Target: MAM domain-containing protein from Petromyzon marinus, the sea lamprey: SADARLSCSFDDAALPLCSWTQSGDDAGDWYRNSGATSNPSTGPPGDHTTGSSFYLYLDSASVGAGGEVRLLSPSINTNQNVCLSFWYHMYGDELMTLNVHVLEDGVERRVWRAEGQQSSAWLQGTVTIQAKPDTQVIVEGIRGVTAMSDVALDDITVVLGRC
Starting binder, the first reference: KKPLPQFVTPEEQALKEGYYDKQRAAQKEILKKNGGSLKAALKELLEADAILFKEFQEELKKLRQ

Structure prediction before any mutation:
Amino acid sequence: SADARLSCSFDDAALPLCSWTQSGDDAGDWYRNSGATSNPSTGPPGDHTTGSSFYLYLDSASVGAGGEVRLLSPSINTNQNVCLSFWYHMYGDELMTLNVHVLEDGVERRVWRAEGQQSSAWLQGTVTIQAKPDTQVIVEGIRGVTAMSDVALDDITVVLGRC
Amino acid sequence: KKPLPQFVTPEEQALKEGYYDKQRAAQKEILKKNGGSLKAALKELLEADAILFKEFQEELKKLRQ
Repeated sequence: SADARLSCSFDDAALPLCSWTQSGDDAGDWYRNSGATSNPSTGPPGDHTTGSSFYLYLDSASVGAGGEVRLLSPSINTNQNVCLSFWYHMYGDELMTLNVHVLEDGVERRVWRAEGQQSSAWLQGTVTIQAKPDTQVIVEGIRGVTAMSDVALDDITVVLGRC
Repeated sequence: KKPLPQFVTPEEQALKEGYYDKQRAAQKEILKKNGGSLKAALKELLEADAILFKEFQEELKKLRQ
């Protein structure tokens, strides 16, 4: 079955990140938002699902160029393949970046990456992860050169099986 | 758990918008000097942002005292 602990739409004000946490070892944090971001030249016009609920984004004013913000999952707690899917929005800067890493025994490895402007629309990313019980996922946004780097993230789902 | 950050007051939003305005102006001039090439302009763009971002963060810190 799907691991409901890792799935998150970011809509619940009482638990806005569900089981995910912001890293303390990075340059800044993901911001939770609804509607458009404050910079009309970047960021989505609203969340992926309804246009009026919540999503996370890297706020280009919260970190300098090259600064990273990281969202960390709890341990996946399985020895099976899981399919991680998420929606992302990357419009503006040519070097802003979204990465997905897995963290196992203190070692990170990148399993998914998009660099630079992708689309003015939300896109879906997917990645199969061969999990171990202690595997954690990191979703990392990196600010590009300009303030047109509002990388956004919504509707994370994790299900058993390959994508 | 660390609380989610926000820019919450009108004064904070105004500082943010000022930073964006200064960065857009610097980007326009730096790109023009480099024939519109982002690759050619990259170092100057990074240097300008480092200065402008630091100034913005210092102003924001004063405002939040």
Every structure and every binding outcome below is computed; none has been measured in an experiment.

Trial 1. Would you call the triple variant K1N, Y19S and Q23Y a gain or a loss for binding?
Prediction: Seemingly a loss, so the starting binder stays the reference. In the reference, K1, in the leading loop, rests on the target's T21. In helix 1, Y19 lies against the target's A61 and hydrogen-bonds to its R143, while Q23 touches T146 and A147 and hydrogen-bonds to the backbone of A147. The variant gets no reliable placement, so its new contacts can't be read. The three substitutions come together, and none can be singled out.

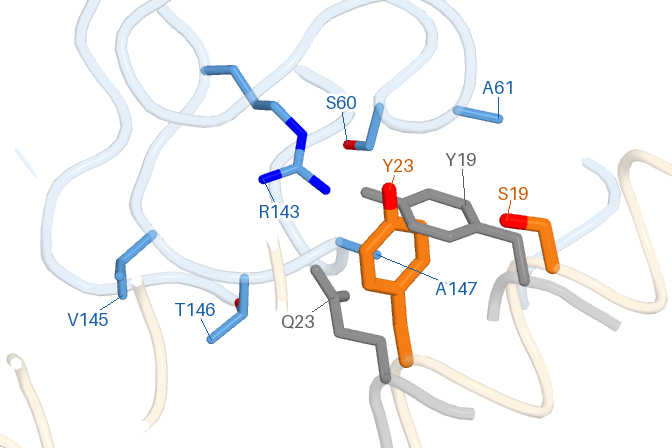
Close-up of Y19S and Q23Y, old side chains gray and new ones orange, with the target's S60, A61, R143, V145, T146 and A147 in blue. Throughout, dashed lines are the polar contacts of just the one model drawn; the discussion ignores those that don't recur across predictions.

Trial 2. Would D49Y hurt how this binder sticks to the target?
Prediction: Yes, it is expected to hurt, and the reference stays. D49 sits in helix 2, where it forms a salt bridge with the target's R143 and a hydrogen bond to the backbone of A65. The model finds no dependable position for Y49. A likely reason is charge: tyrosine is neutral and cannot replace the salt bridge to a positive arginine.

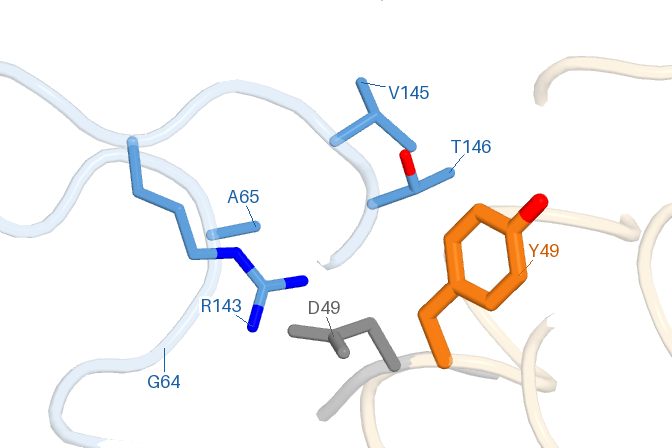
Close-up of D49Y with the target's G64, A65, R143, V145 and T146.

Trial 3. How do L4P, Q6N and K16L look together for binding?
Prediction: Poor; binding deteriorates, and the reference stays. In the loop, L4 covers the target's P16, L17 and R32, while Q6 only grazes Y31 and R32. In helix 1, K16 pairs its charge with the target's D59, hydrogen-bonds to S38 and lies on A61. The variant's pose is too uncertain to interpret. Leucine cannot keep the charge pairing with D59, which may contribute, but the trial doesn't separate the three substitutions.

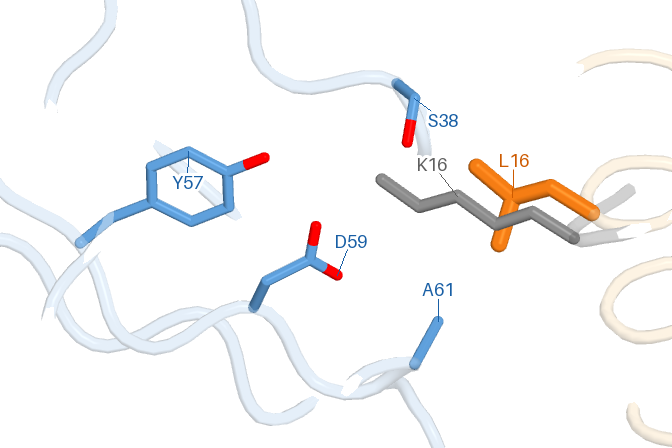
Close-up of K16L with the target's S38, Y57, D59 and A61.

Trial 4. Does P5G weaken or strengthen binding to the target?
Prediction: Neither; it is about steady, and the reference stays. P5, in the loop, leans on the target's D29 and Y31. G5 has no side chain to do that and keeps only a marginal touch on Y31. Nearby, the binder's K2 also loses its contact and salt bridge with the target's D29. Since the outcome hardly moves, these contacts seem to contribute little here.

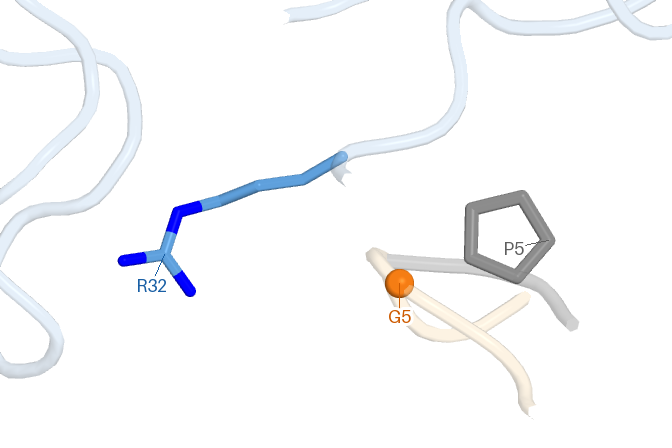
Close-up of P5G near the target's R32, with the old binder laid onto the new pose.

Trial 5. Is binding to the target lower or higher after F56L?
Prediction: Higher, by a large margin, and F56L joins the reference. Position 56 is in helix 2, and both the old phenylalanine and the new leucine rest on the target's A61. Elsewhere, the binder's Q13 gains contact with S38 and a hydrogen bond to its backbone, and Y19 reaches A147; K2 loses D29 and F7 loses Y31. Leucine is smaller but still greasy, which may suit small A61, though the contacts don't account for so large a gain.

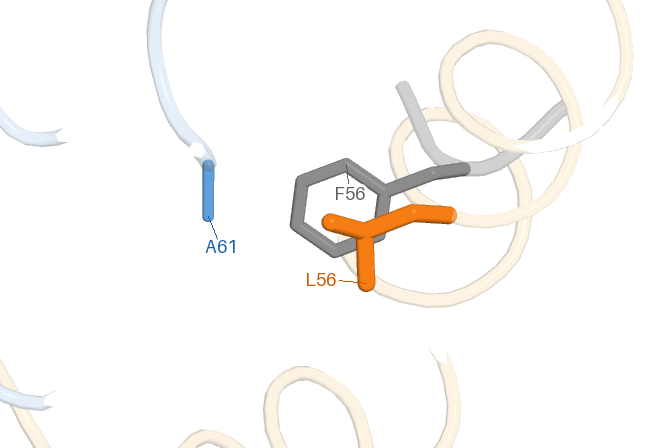
Close-up of F56L with the target's A61.

Trial 6. In your view, is the L42Q variant a gain or a loss for binding?
Prediction: Seemingly a loss; the reference stays. L42, in helix 2, packs against the target's V145. Q42 makes only slight contact with L95 and V145, and the binder's L38 lets go of the target's E94. The probable reason is polarity: glutamine is a poorer match than leucine for a greasy valine.

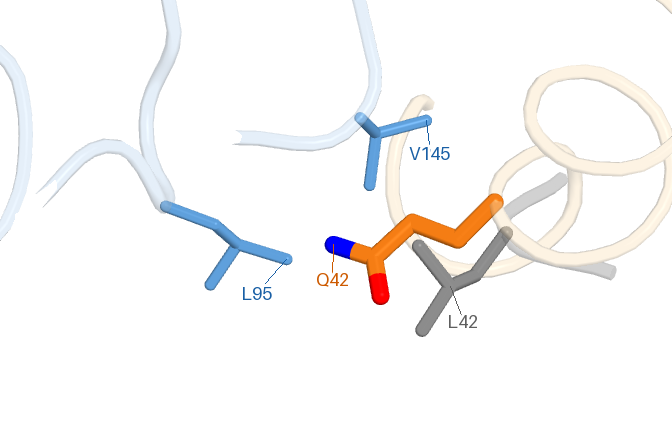
Close-up of L42Q with the target's L95 and V145.

Trial 7. Would Q6P, Q23S and L45H, made together, hurt how this binder sticks to the target?
Prediction: No, likely no real effect, and the reference stays. P6 keeps a faint touch on the target's Y31. S23 gives up the packing on T146 and A147 and the hydrogen bond to A147's backbone, and now just skims A147 and M148. In helix 2, L45 packs on V145, whereas H45 meets V145 and T146 only lightly. K2 regains its salt bridge with D29 and Y20 gains a hydrogen bond to D59, while Q13 loses S38. These gains may offset the losses, but the trial can't assign shares.

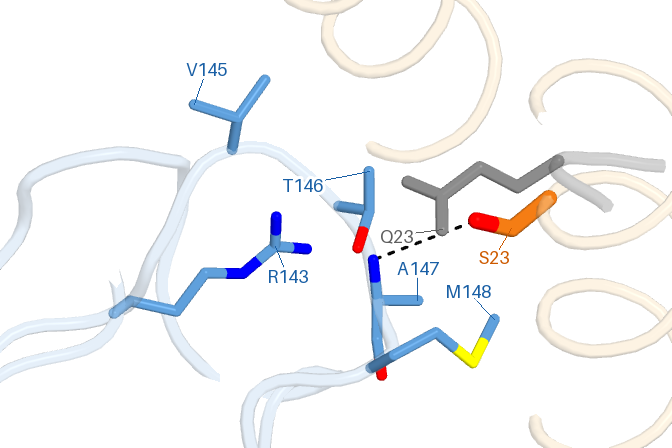
Close-up of Q23S with the target's R143, V145, T146, A147 and M148.

Trial 8. How do P3S, P5G and Q23S look together for binding?
Prediction: Promising; binding improves, and all three join the reference. P3 rests on the target's L17. S3 instead hydrogen-bonds to the backbone of S62 and, backbone to backbone, to A27. G5 barely meets Y31 and S62, and S23 again has only light contact with A147 and M148. The pose shifts: L4 gains packing and a backbone hydrogen bond at S62, F7 reaches A61, and the links from Q13 and Y20 to S38 disappear. The new loop hydrogen bonds may help, but no single substitution can claim the gain.

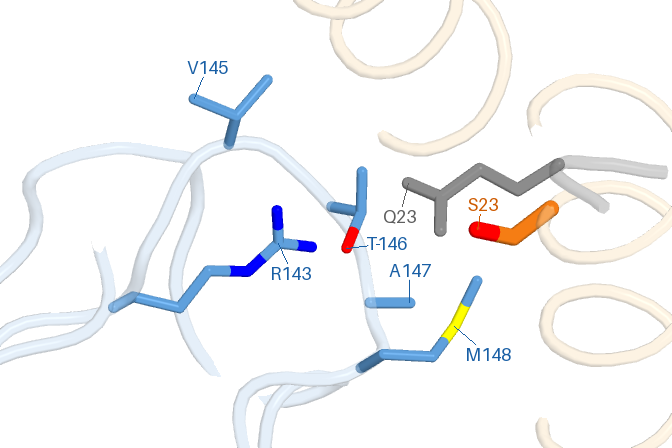
Close-up of Q23S with the target's R143, V145, T146, A147 and M148.

Trial 9. Does L42Q weaken or strengthen binding when made on this new reference?
Prediction: It weakens it, by a large margin, and the reference stays. L42 packs on the target's V145; Q42 packs on L95 instead. The binder gains hydrogen bonds from Y20 to S38 and from R24 to S41, and F53 reaches A61, yet S3 loses its hydrogen bonds to A27 and S62, and L4 its backbone one to S62. As before, a polar side chain seems a weak substitute for leucine beside V145.

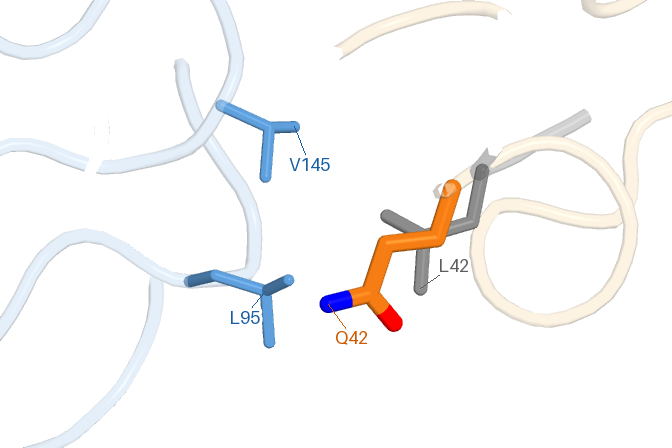
Close-up of L42Q with the target's L95 and V145.

Trial 10. Is binding lower or higher after L42Q is combined with Q6P and L45H?
Prediction: Neither; essentially the same, and the reference stays. P6 still packs on the target's Y31, Q42 touches both L95 and V145, and H45 touches V145 and T146. New contacts include hydrogen bonds from S3 to Y31 and from K16 to S38, and F7 packing on S62. The company L42Q keeps evidently matters, but whether Q6P, L45H or both offset its cost remains open.

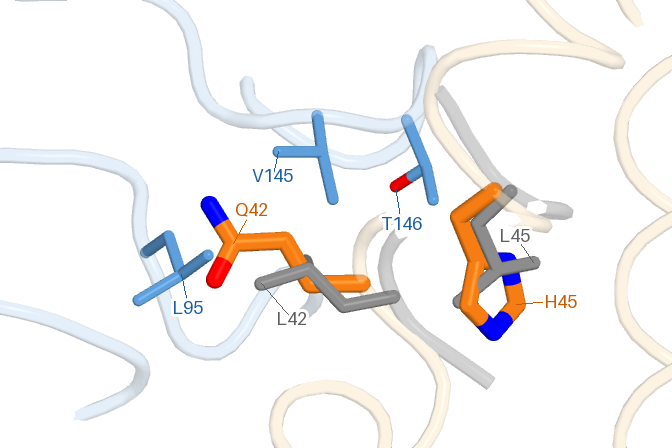
Close-up of L42Q and L45H with the target's L95, V145 and T146.

Trial 11. Would you judge the D49S variant a gain or a loss for binding?
Prediction: Seemingly a loss, and a large one; the reference stays. D49 holds a salt bridge with the target's R143. S49 hydrogen-bonds to R143 and to the backbone of V145, but it is neutral, so the charge pairing is gone, which probably matters. The pose shifts too: L56 packs on A61 and Q57 hydrogen-bonds to A61's backbone, while S3 and L4 lose their hydrogen bonds to A27 and S62.

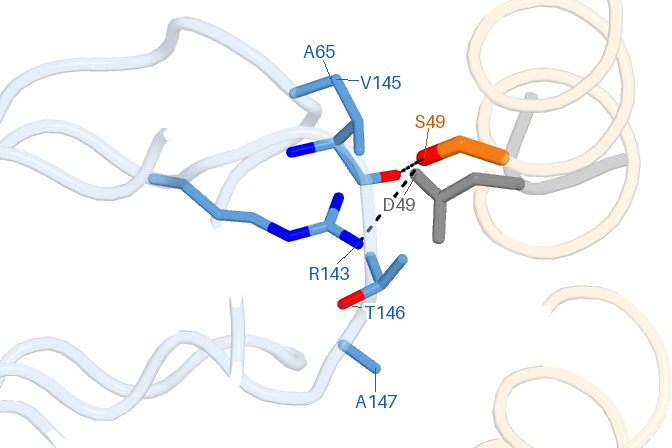
Close-up of D49S with the target's A65, R143, V145, T146 and A147.

Trial 12. Would Y20W hurt how this binder sticks to the target?
Prediction: Yes, it is predicted to hurt badly, and the reference stays. Y20, in helix 1, packs on the target's S38, N39, A61 and A147 and hydrogen-bonds to D59. W20 keeps only S38 and N39. The pose shifts, F53 and L56 reach A61, and L4 finds a backbone hydrogen bond with R32, but the earlier S3 and L4 hydrogen bonds to A27 and S62 are lost. Tryptophan's extra bulk may be hard to fit here.

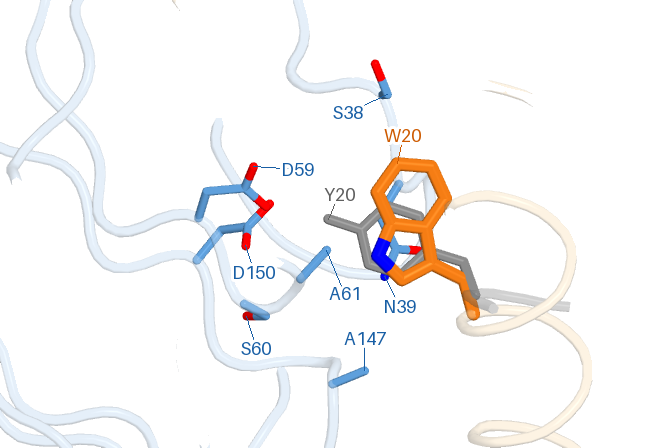
Close-up of Y20W with the target's S38, N39, D59, S60, A61, A147 and D150.

Trial 13. How does D49I look for binding?
Prediction: Poor; binding deteriorates sharply, and the reference stays. D49's salt bridge with the target's R143 is again at stake. I49 has no trustworthy placement, so its contacts stay unknown. Isoleucine is greasy and uncharged, so it cannot answer the arginine's positive charge, a likely part of the loss.

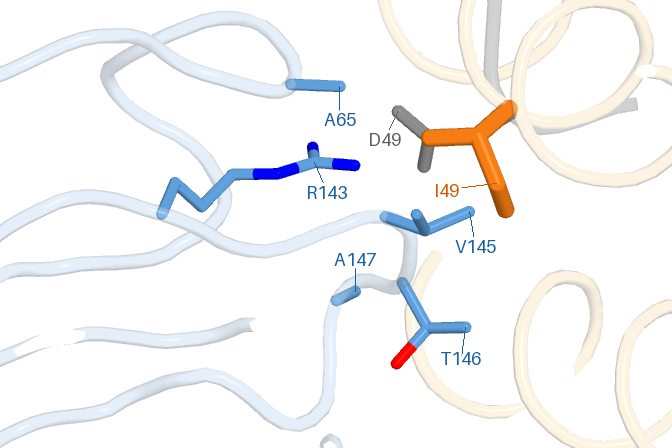
Close-up of D49I with the target's A65, R143, V145, T146 and A147.

Trial 14. Does Y20F weaken or strengthen binding to the target?
Prediction: It weakens it, by a large margin, and the reference stays. Y20's neighbors S38, N39, A61, A147 and D59 are all left behind. The binder takes a different pose, in which F20 packs on the target's L95 and E115 and its backbone hydrogen-bonds to R113. The contacts record the move but don't explain why so small a substitution triggers it.

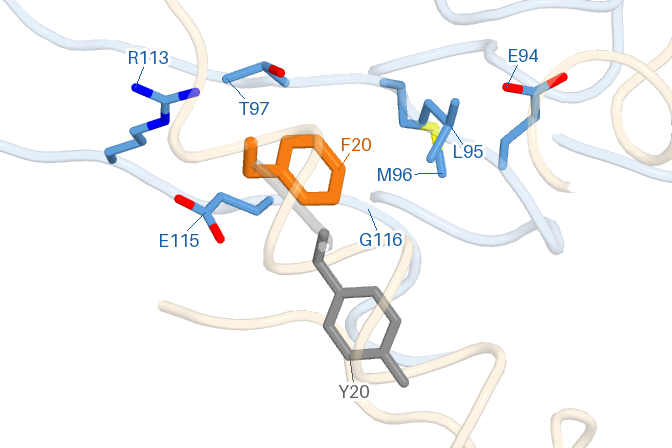
Close-up of Y20F with the target's E94, L95, M96, T97, R113, E115 and G116, the old binder laid onto the new pose.

Trial 15. Is binding to the target lower or higher after K16D?
Prediction: Lower, by a large margin; the reference stays. K16 forms a salt bridge with the target's D59 and packs on A61. D16 hydrogen-bonds to S38 but brings a second negative charge close to D59, and that repulsion is the likely trouble. Y20 swaps S38 for S60 and a hydrogen bond to D150, S3 gains one to Y31, and Q27 loses M148.

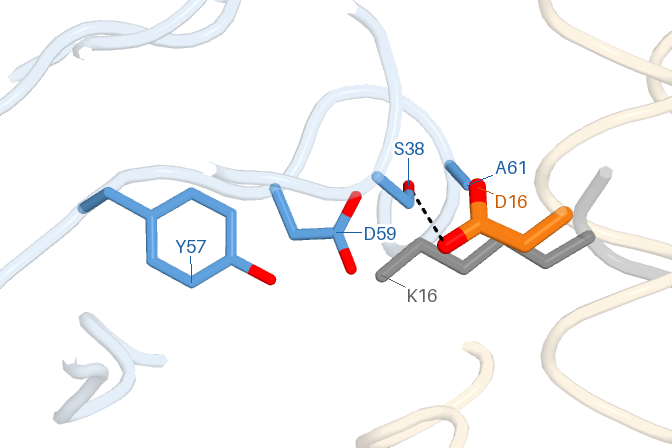
Close-up of K16D with the target's S38, Y57, D59 and A61.

Trial 16. Is the Y19F variant a gain or a loss for binding, would you say?
Prediction: Seemingly a loss, and a large one; the reference stays. Y19 packs on the target's A61 and A147 and hydrogen-bonds to R143. F19's position can't be trusted. Phenylalanine keeps the aromatic ring but lacks the hydroxyl, so its side chain cannot make the hydrogen bond to R143, which may be the cost.

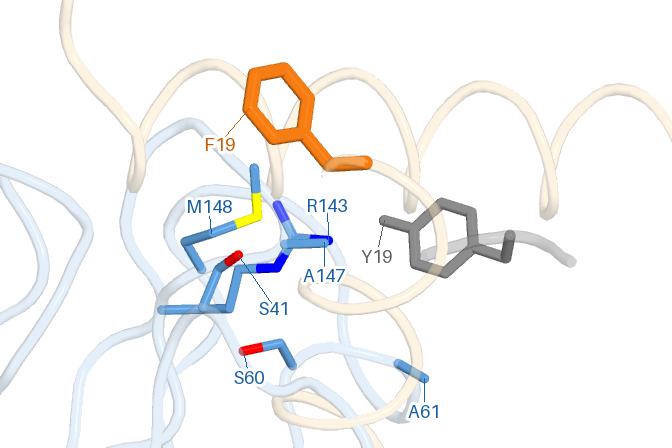
Close-up of Y19F with the target's S41, S60, A61, R143, A147 and M148, the variant laid onto the earlier design's pose.

Trial 17. Would Y20L hurt how this binder sticks to the target?
Prediction: No, it should help, and Y20L joins the reference. L20 packs on the target's S38 and N39, giving up Y20's contacts with A61 and A147 and its hydrogen bond to D59. W20 touches the same two residues yet fares far worse, so these contacts alone don't explain the gain. Leucine's smaller size may suit the spot better.

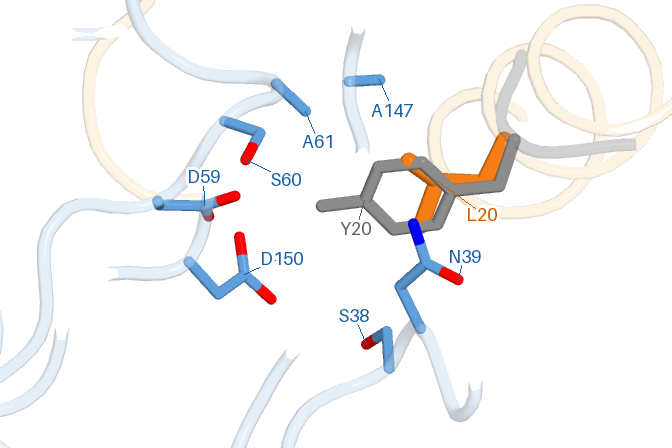
Close-up of Y20L with the target's S38, N39, D59, S60, A61, A147 and D150.

The best design overall is this last reference, which carries P3S, P5G, Y20L, Q23S and F56L and is predicted to bind far better than the starting binder: KKSLGQFVTPEEQALKEGYLDKSRAAQKEILKKNGGSLKAALKELLEADAILFKELQEELKKLRQ

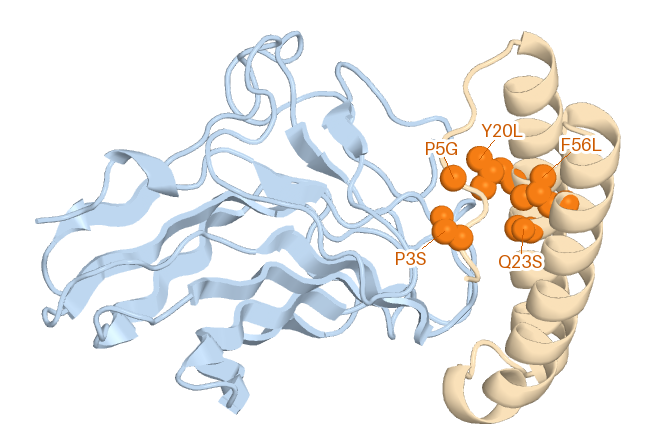
The whole final complex, target pale blue and binder pale orange, with the side chains that differ from the start as orange spheres.

What does this target want from a binder? The predictions favor matching its charges first. Opposite R143, position 49 wants an acid: tyrosine, serine and isoleucine all lose. Opposite D59, position 16 wants a positive side chain: aspartate alone loses heavily, and leucine appears in a losing trio. Position 19 favors tyrosine, which packs on A61 and A147 and hydrogen-bonds to R143; phenylalanine loses heavily.

Beside L95 and V145, position 42 favors a greasy side chain. Glutamine alone loses twice, though it is tolerated alongside Q6P and L45H. Position 20, by S38 and N39, favors leucine over tyrosine, while tryptophan and phenylalanine do far worse, so greasiness alone is not the rule. Position 56, near A61, favors leucine over phenylalanine.

Other advice is softer. Serine at 3 and 23 and glycine at 5 arrive together in a winning trio, and only the glycine is tested alone, with little effect. In the final model, S3 and L4 hydrogen-bond to A27 and S62, and F53 packs on S62, V63 and G64, contacts that look worth keeping. Above all, avoid removing the charge at 49 or reversing it at 16.